# Fitting a minibinder to a bacterial nucleotidyltransferase domain

The surface this binder covers belongs to a bacterial nucleotidyltransferase domain-containing protein. It brings together the start of an N-terminal helix, a short loop, and the acidic end of another helix with the aromatic-rich loop that follows it. All structures and effects on binding here are computed, and none has been tested by experiment.

Target sequence: MSNALYQNSETYLKRLLKDRLPTGSRFFLFGSRAQGTAGFAADIDIGIWPQEPLNDTTLSDLQEIIEDSFVPYHVDLVDFSKISNHFKQQSLKKIIPWN

Starting 72-residue minibinder: RRPRVIVLIEGDRLFLKYRYKGELHIFVFRFGEDAEADASDEDAVRRWVEDQLRRDGRSDLPDHITILNFSQ

Co-folded model of the target and the binder:
Amino acid sequence: MSNALYQNSETYLKRLLKDRLPTGSRFFLFGSRAQGTAGFAADIDIGIWPQEPLNDTTLSDLQEIIEDSFVPYHVDLVDFSKISNHFKQQSLKKIIPWN
Amino acid sequence: RRPRVIVLIEGDRLFLKYRYKGELHIFVFRFGEDAEADASDEDAVRRWVEDQLRRDGRSDLPDHITILNFSQ
Repeated sequence: MSNALYQNSETYLKRLLKDRLPTGSRFFLFGSRAQGTAGFAADIDIGIWPQEPLNDTTLSDLQEIIEDSFVPYHVDLVDFSKISNHFKQQSLKKIIPWN
Repeated sequence: RRPRVIVLIEGDRLFLKYRYKGELHIFVFRFGEDAEADASDEDAVRRWVEDQLRRDGRSDLPDHITILNFSQ
């Protein structure tokens, strides 16, 4: 019927990011799920845009927490302050803000 | 954090998630096509998952399998 597992996963991820990212960080859904083209088991692509550079281990620590959680989707955490302008332009065509 | 194998059930689908030798593995199976177990029978699901892990050479994973059912 509805995809309760995805919704529970999304709720968990939003809370995790709010709790663990520095105050003022922006985060948002991008990729196929933001565009409405996602297949059944599509990745969850999450963009992060901090106000100041993240600690070198922040994303890898978050990734480990997510991998140890109940979330059954592959999650891609992307620091948009560190990617190429081409990738930004393509990814930012359609996003869903999470905060 | 004890369990290394997580099974999630939603509708006619079974998600199997575990970490093995440092790598994350996530599989999706369909009851009645791939998974030969009744989704409502937790013991049957557990046995089927244990057999899958054994067939895939993952027999050294922990005995504890966490089953979460999201069917409503």

On the target, these patches are N3 to N8, F40 and A41, and I66 to H74. Each design edits the best design so far and is compared with it. At first that is the starting binder, which cannot be placed on the target with confidence.

## The binder's central strands and tail

Problem: Would a design with R13K, in the binder's second strand, and F70A, in its tail loop, be preferred for engaging the target?

Solution: No, the starting binder is predicted to bind better. The edits keep one positive charge and remove an aromatic ring, but neither binder docks reliably, so contacts cannot explain the difference.

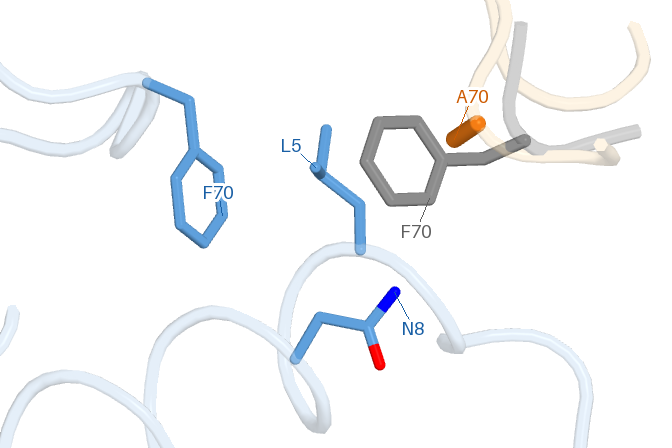
F70A near target L5, N8 and F70, with the old side chain gray, the new one orange and target residues blue. Throughout, dashed lines are the polar contacts of just the one model drawn; the discussion ignores those that don't recur across predictions.

Problem: What is the expected effect of K17D, in the second strand, together with F70M?

Solution: Binding is likely impaired. One edit reverses a charge and the other trades a rigid ring for a flexible chain. The placement remains uncertain, and neither edit can be singled out.

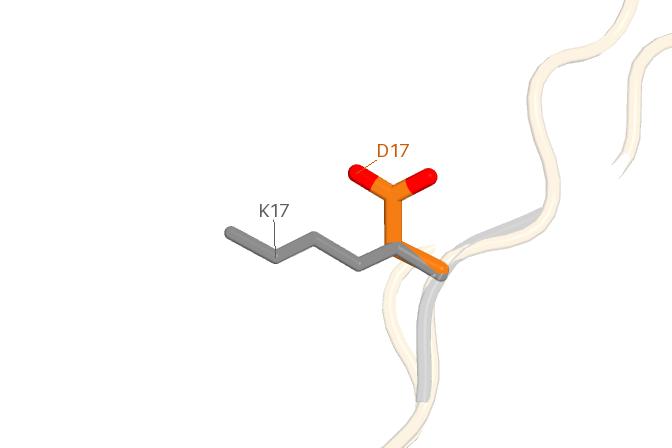
K17D, with the old binder laid onto the new pose and no target residue close enough to draw.

Problem: With F70L alone, would the binder hold the target more firmly?

Solution: No, less firmly, by prediction. There are still no dependable contacts to read, but this lone edit suggests that being hydrophobic is not enough at binder position 70. The size or flatness of phenylalanine may matter.

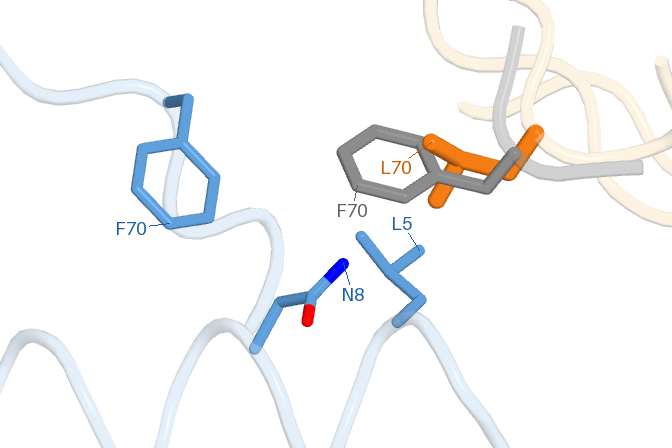
F70L near target L5, N8 and F70.

Problem: Is the second-strand pair R13F and K17H neutral for binding?

Solution: No, it is predicted to be detrimental. Two long, positive side chains give way to rings, and the complex stays too uncertain to show why that hurts.

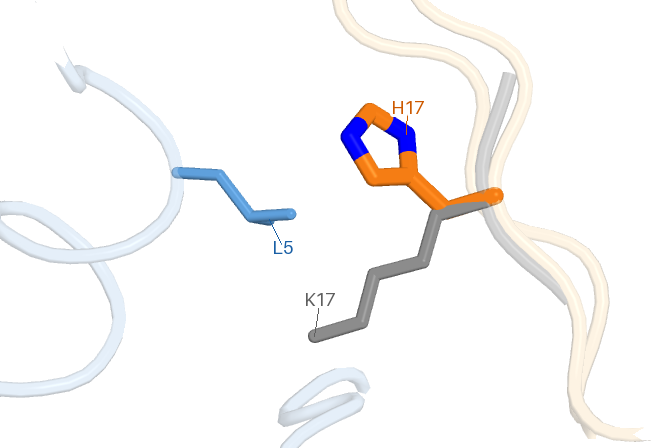
K17H near target L5, with the old binder laid onto the new pose.

Problem: Are E10L, in the first strand, and F15E, in the second, tolerated without loss of affinity?

Solution: No, predicted affinity falls. The edits in effect exchange an acidic and a hydrophobic position, again without a reliable fit to interpret. The starting binder remains the best design so far.

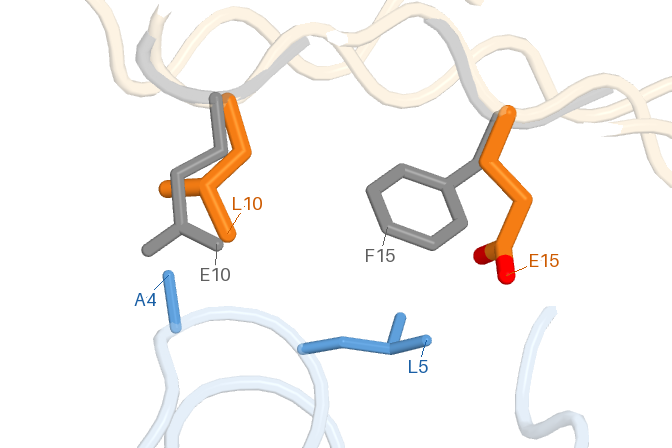
E10L and F15E near target A4 and L5, with the old binder laid onto the new pose.

Problem: True or false: R4Q, in the N-terminal loop, with F15W would cost the binder some binding.

Solution: False; it gains predicted binding, and both edits are kept. The binder now has a well-defined position, with W15 nestled against target L5, F40, A41, P72 and Y73. Its broad double ring spans all three patches, which plausibly anchors the complex. Q4 makes no lasting contact, so tryptophan is the likelier cause, although it is not tested alone.

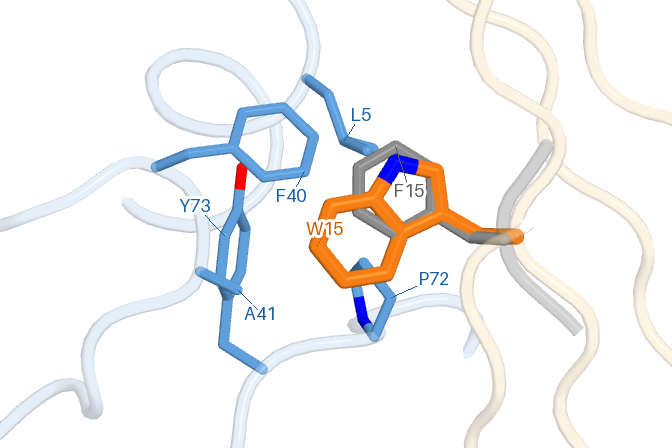
F15W among target L5, F40, A41, P72 and Y73.

## Facing the target's N-terminal helix and F40 loop

Problem: Would E10Q with F70S be preferred over the best design so far?

Solution: No, the unedited binder is expected to bind better. Its E10 touches target N3 and L5 and hydrogen-bonds to the backbone of A4 and L5, while its F70 rests against target A4, L5, N8 and F70. With the charge and the ring gone, the placement becomes uncertain again. Either loss could be responsible.

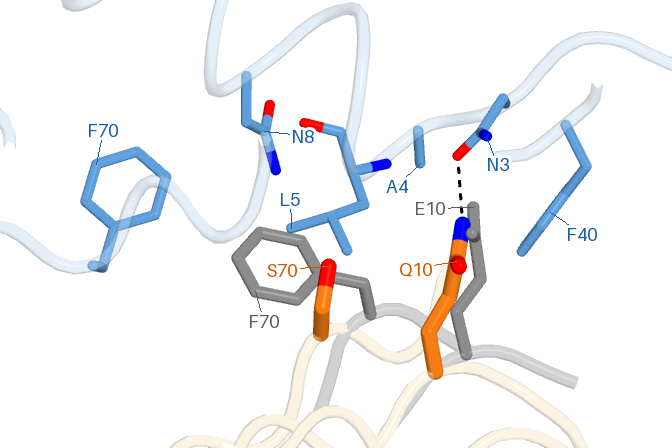
E10Q and F70S with target N3, A4, L5, N8, F40 and F70.

Problem: What binding outcome is expected from E10D?

Solution: Binding is likely improved, and D10 is carried forward. The shorter acid gives up the contact with target N3 and the bond to A4, but still touches L5 and bonds to its backbone. Exposed backbone NH groups at the start of a helix suit a carboxylate, and aspartate may supply one with less flexibility to lose.

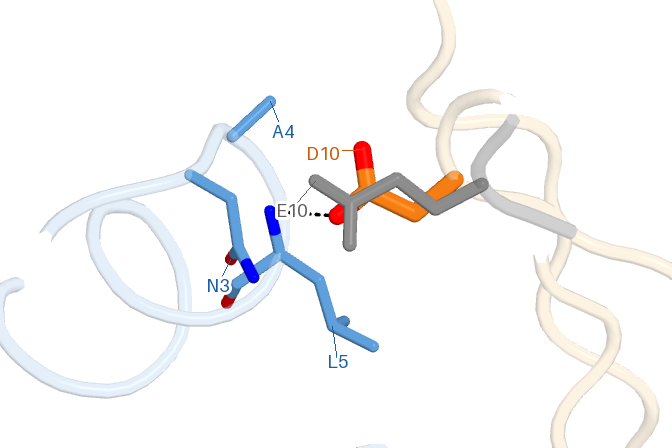
E10D beside target N3, A4 and L5.

Problem: With R13Y and the loop edit P62V, would the binder hold on more firmly?

Solution: Yes, it is predicted to, and both edits stay. Y13 lies against target F40 as arginine did, and a ring may be a better partner for that aromatic side chain. Binder position 62 has no persistent contact before or after. Binder I6 also takes over from L8 in touching target F70, so the gain cannot be assigned to tyrosine alone.

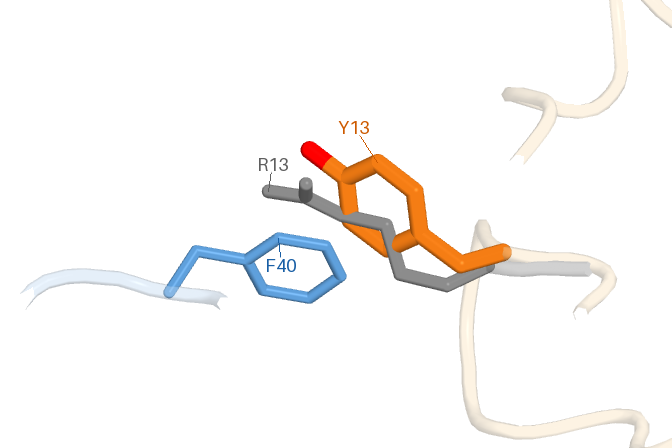
R13Y beside target F40.

## Around the target's I66 to H74 segment and beyond

Problem: Is I26L, in a binder loop, neutral when paired with E50Q in the binder's helix?

Solution: No, the pair is predicted to be highly detrimental. I26 sits against target P72, whereas L26 only grazes it. Position 50 stays out of steady contact with either side chain. Weaker packing may contribute, as may the lost charge, but the contacts do not account for so large a drop.

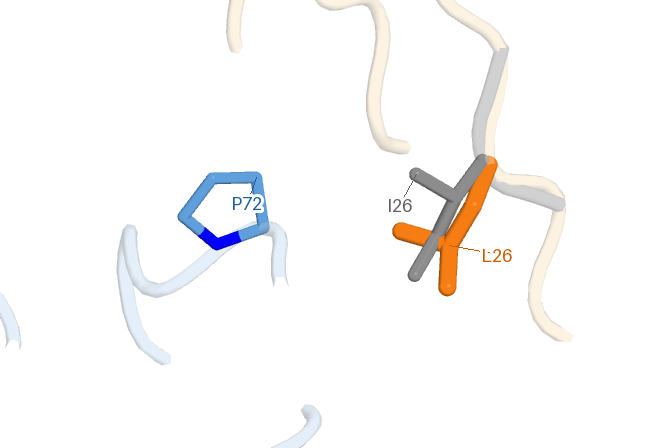
I26L beside target P72.

Problem: Are L8F, in the first strand, and L68E, in the fifth, tolerated without loss of affinity?

Solution: No, predicted affinity drops sharply. Binder L8 had touched target L5 and P72, and L68 had touched target F70; now the complex has no reliable arrangement. A bulkier residue at 8 may crowd the interface, and a charge at 68 is a poor match for a phenyl ring, but the two effects are not separated.

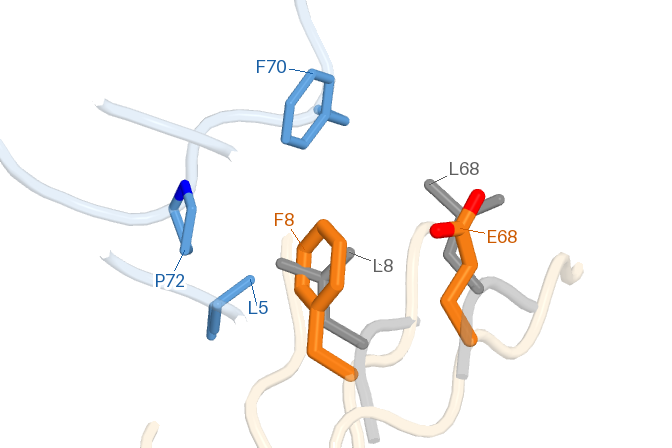
L8F and L68E with target L5, F70 and P72.

Problem: True or false: Y13W with F70K would cost the binder some binding.

Solution: True, and the predicted loss is large. W13 still meets target F40, but K70 keeps only target F70 from the old ring's four partners, losing A4, L5 and N8. Binder I6 also leaves target F70, and R19 loses its salt bridge to D68.

New contacts do not compensate: binder R1 reaches target E64 and forms a salt bridge with E67, and I26 reaches H74. Losing the ring at 70 is the likelier cause, since every design that replaces it fares worse, though W13 may share the blame.

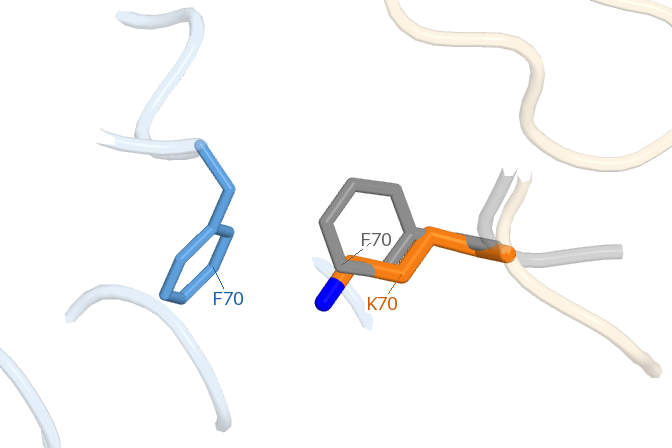
F70K beside target F70, with the old binder laid onto the new pose.

Problem: Would L8S with I26L be preferred over the best design so far?

Solution: Yes, it is predicted to bind better, and both edits are kept. S8 retains the contact with target L5 but releases P72, while position 26 shifts from P72 to H74. Binder R1 gains a contact with E64, D10's bond to the L5 backbone shows up again, and binder F70 loses A4.

The same I26L appeared in a much poorer design, so its value seems to depend on its company. A small residue at 8 may give the surfaces room to settle differently.

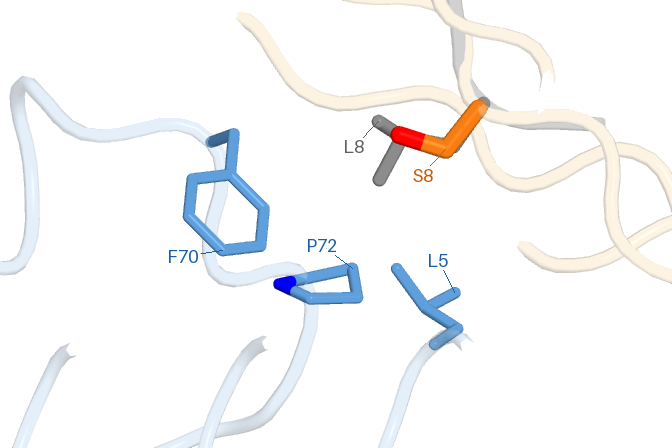
L8S with target L5, F70 and P72.

Problem: What is expected from R1Y, at the N-terminus, with L24R in the third strand?

Solution: Binding is likely impaired. R1 formed salt bridges with target E64 and D68, while Y1 finds no stable partner. L24 lay against E67, whereas R24 hydrogen-bonds to the backbone of P72 and Y73. Binder R19 gains packing against E67, but K17 loses its own there and L26 leaves H74. The new bonds apparently do not repay the lost charge pairing and packing.

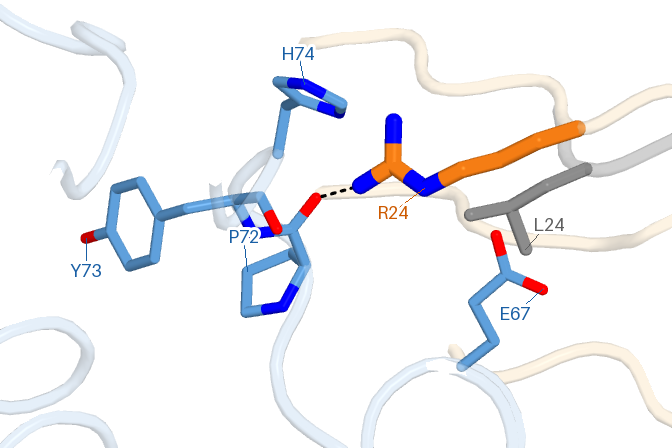
L24R with target E67, P72, Y73 and H74.

Problem: With F27P, in a loop, and Q52R, in the helix, would the binder grip more firmly?

Solution: Yes, according to the prediction, and both edits are carried forward. Neither position touches the target consistently, before or after, and the only contact change is that binder R1 stops packing against E64. The contacts leave this gain unexplained. Proline might stiffen the loop, or the added positive charge might suit the acidic patch from a distance.

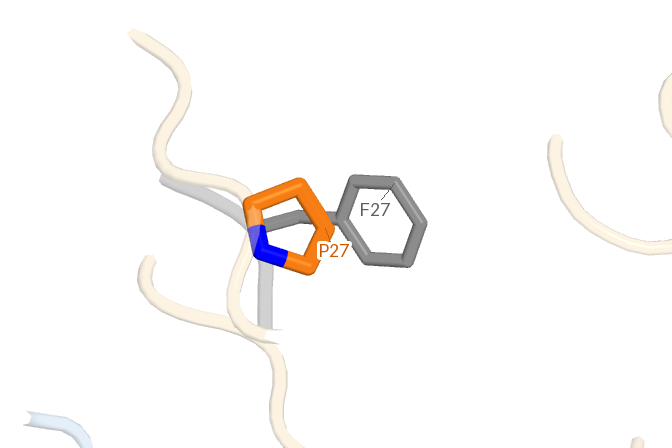
F27P, with no target residue close enough to draw.

Problem: Is L16V, in the second strand, a neutral edit?

Solution: Yes, predicted binding is about the same, and L16 stays. Neither side chain makes steady contact with the target. Strand residues alternate faces, so position 16 probably points away from the surface that binder W15 and K17 engage.

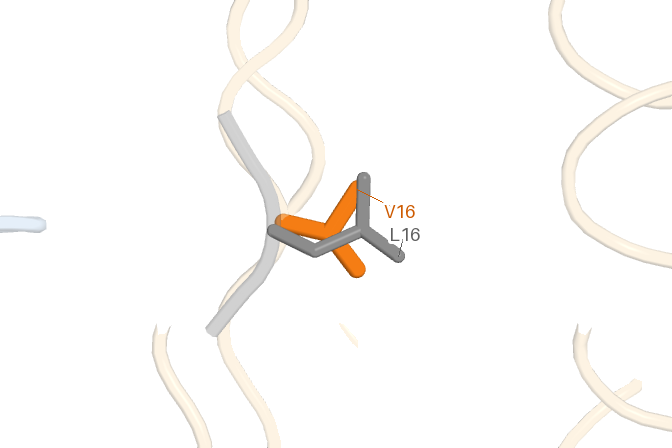
L16V, with no target residue near enough to draw.

## The assembled interface

The best design overall carries R4Q, L8S, E10D, R13Y, F15W, I26L, F27P, Q52R and P62V. It is predicted to bind far better than the starting binder, with a confidently modeled interface.

Final sequence: RRPQVIVSIDGDYLWLKYRYKGELHLPVFRFGEDAEADASDEDAVRRWVEDRLRRDGRSDLVDHITILNFSQ

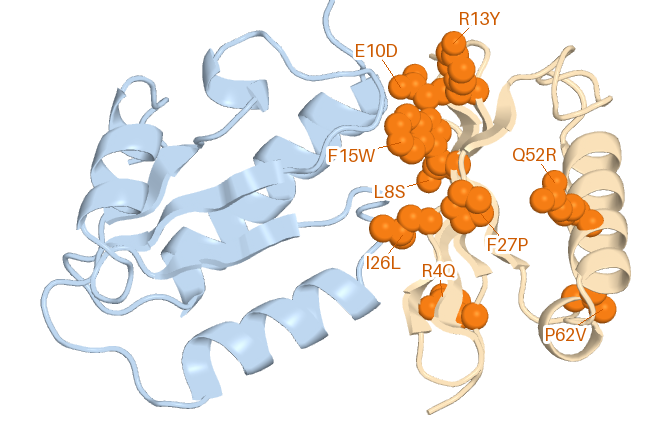
The whole final complex, with the target pale blue, the binder pale orange and side chains that differ from the start as orange spheres.

The predictions favor an aromatic, hydrophobic center. Binder W15 spans target L5, F40, A41, P72 and Y73, with Y13 alongside on F40. Binder F70 covers target L5, N8 and F70, and binder I6 and L68 add nonpolar contacts to that same target phenylalanine. Near target L5, the favored residues are a short acid at 10, bonded to the backbone, and a small serine at 8, paired with L26 against target P72, Y73 and H74.

Along the acidic edge, the predictions favor long, positive side chains. Binder R1 pairs with target D68 and R19 with E67, while K17 hydrogen-bonds to the backbone of I66, E67, S69 and V71. Binder L24 adds packing against E67.

The clearest thing to avoid is replacing binder F70. Evidence from paired edits also argues against removing the acid at 10 or the positive charge at 1 or 17, adding bulk at 8, and placing a charge at 15, 24 or 68.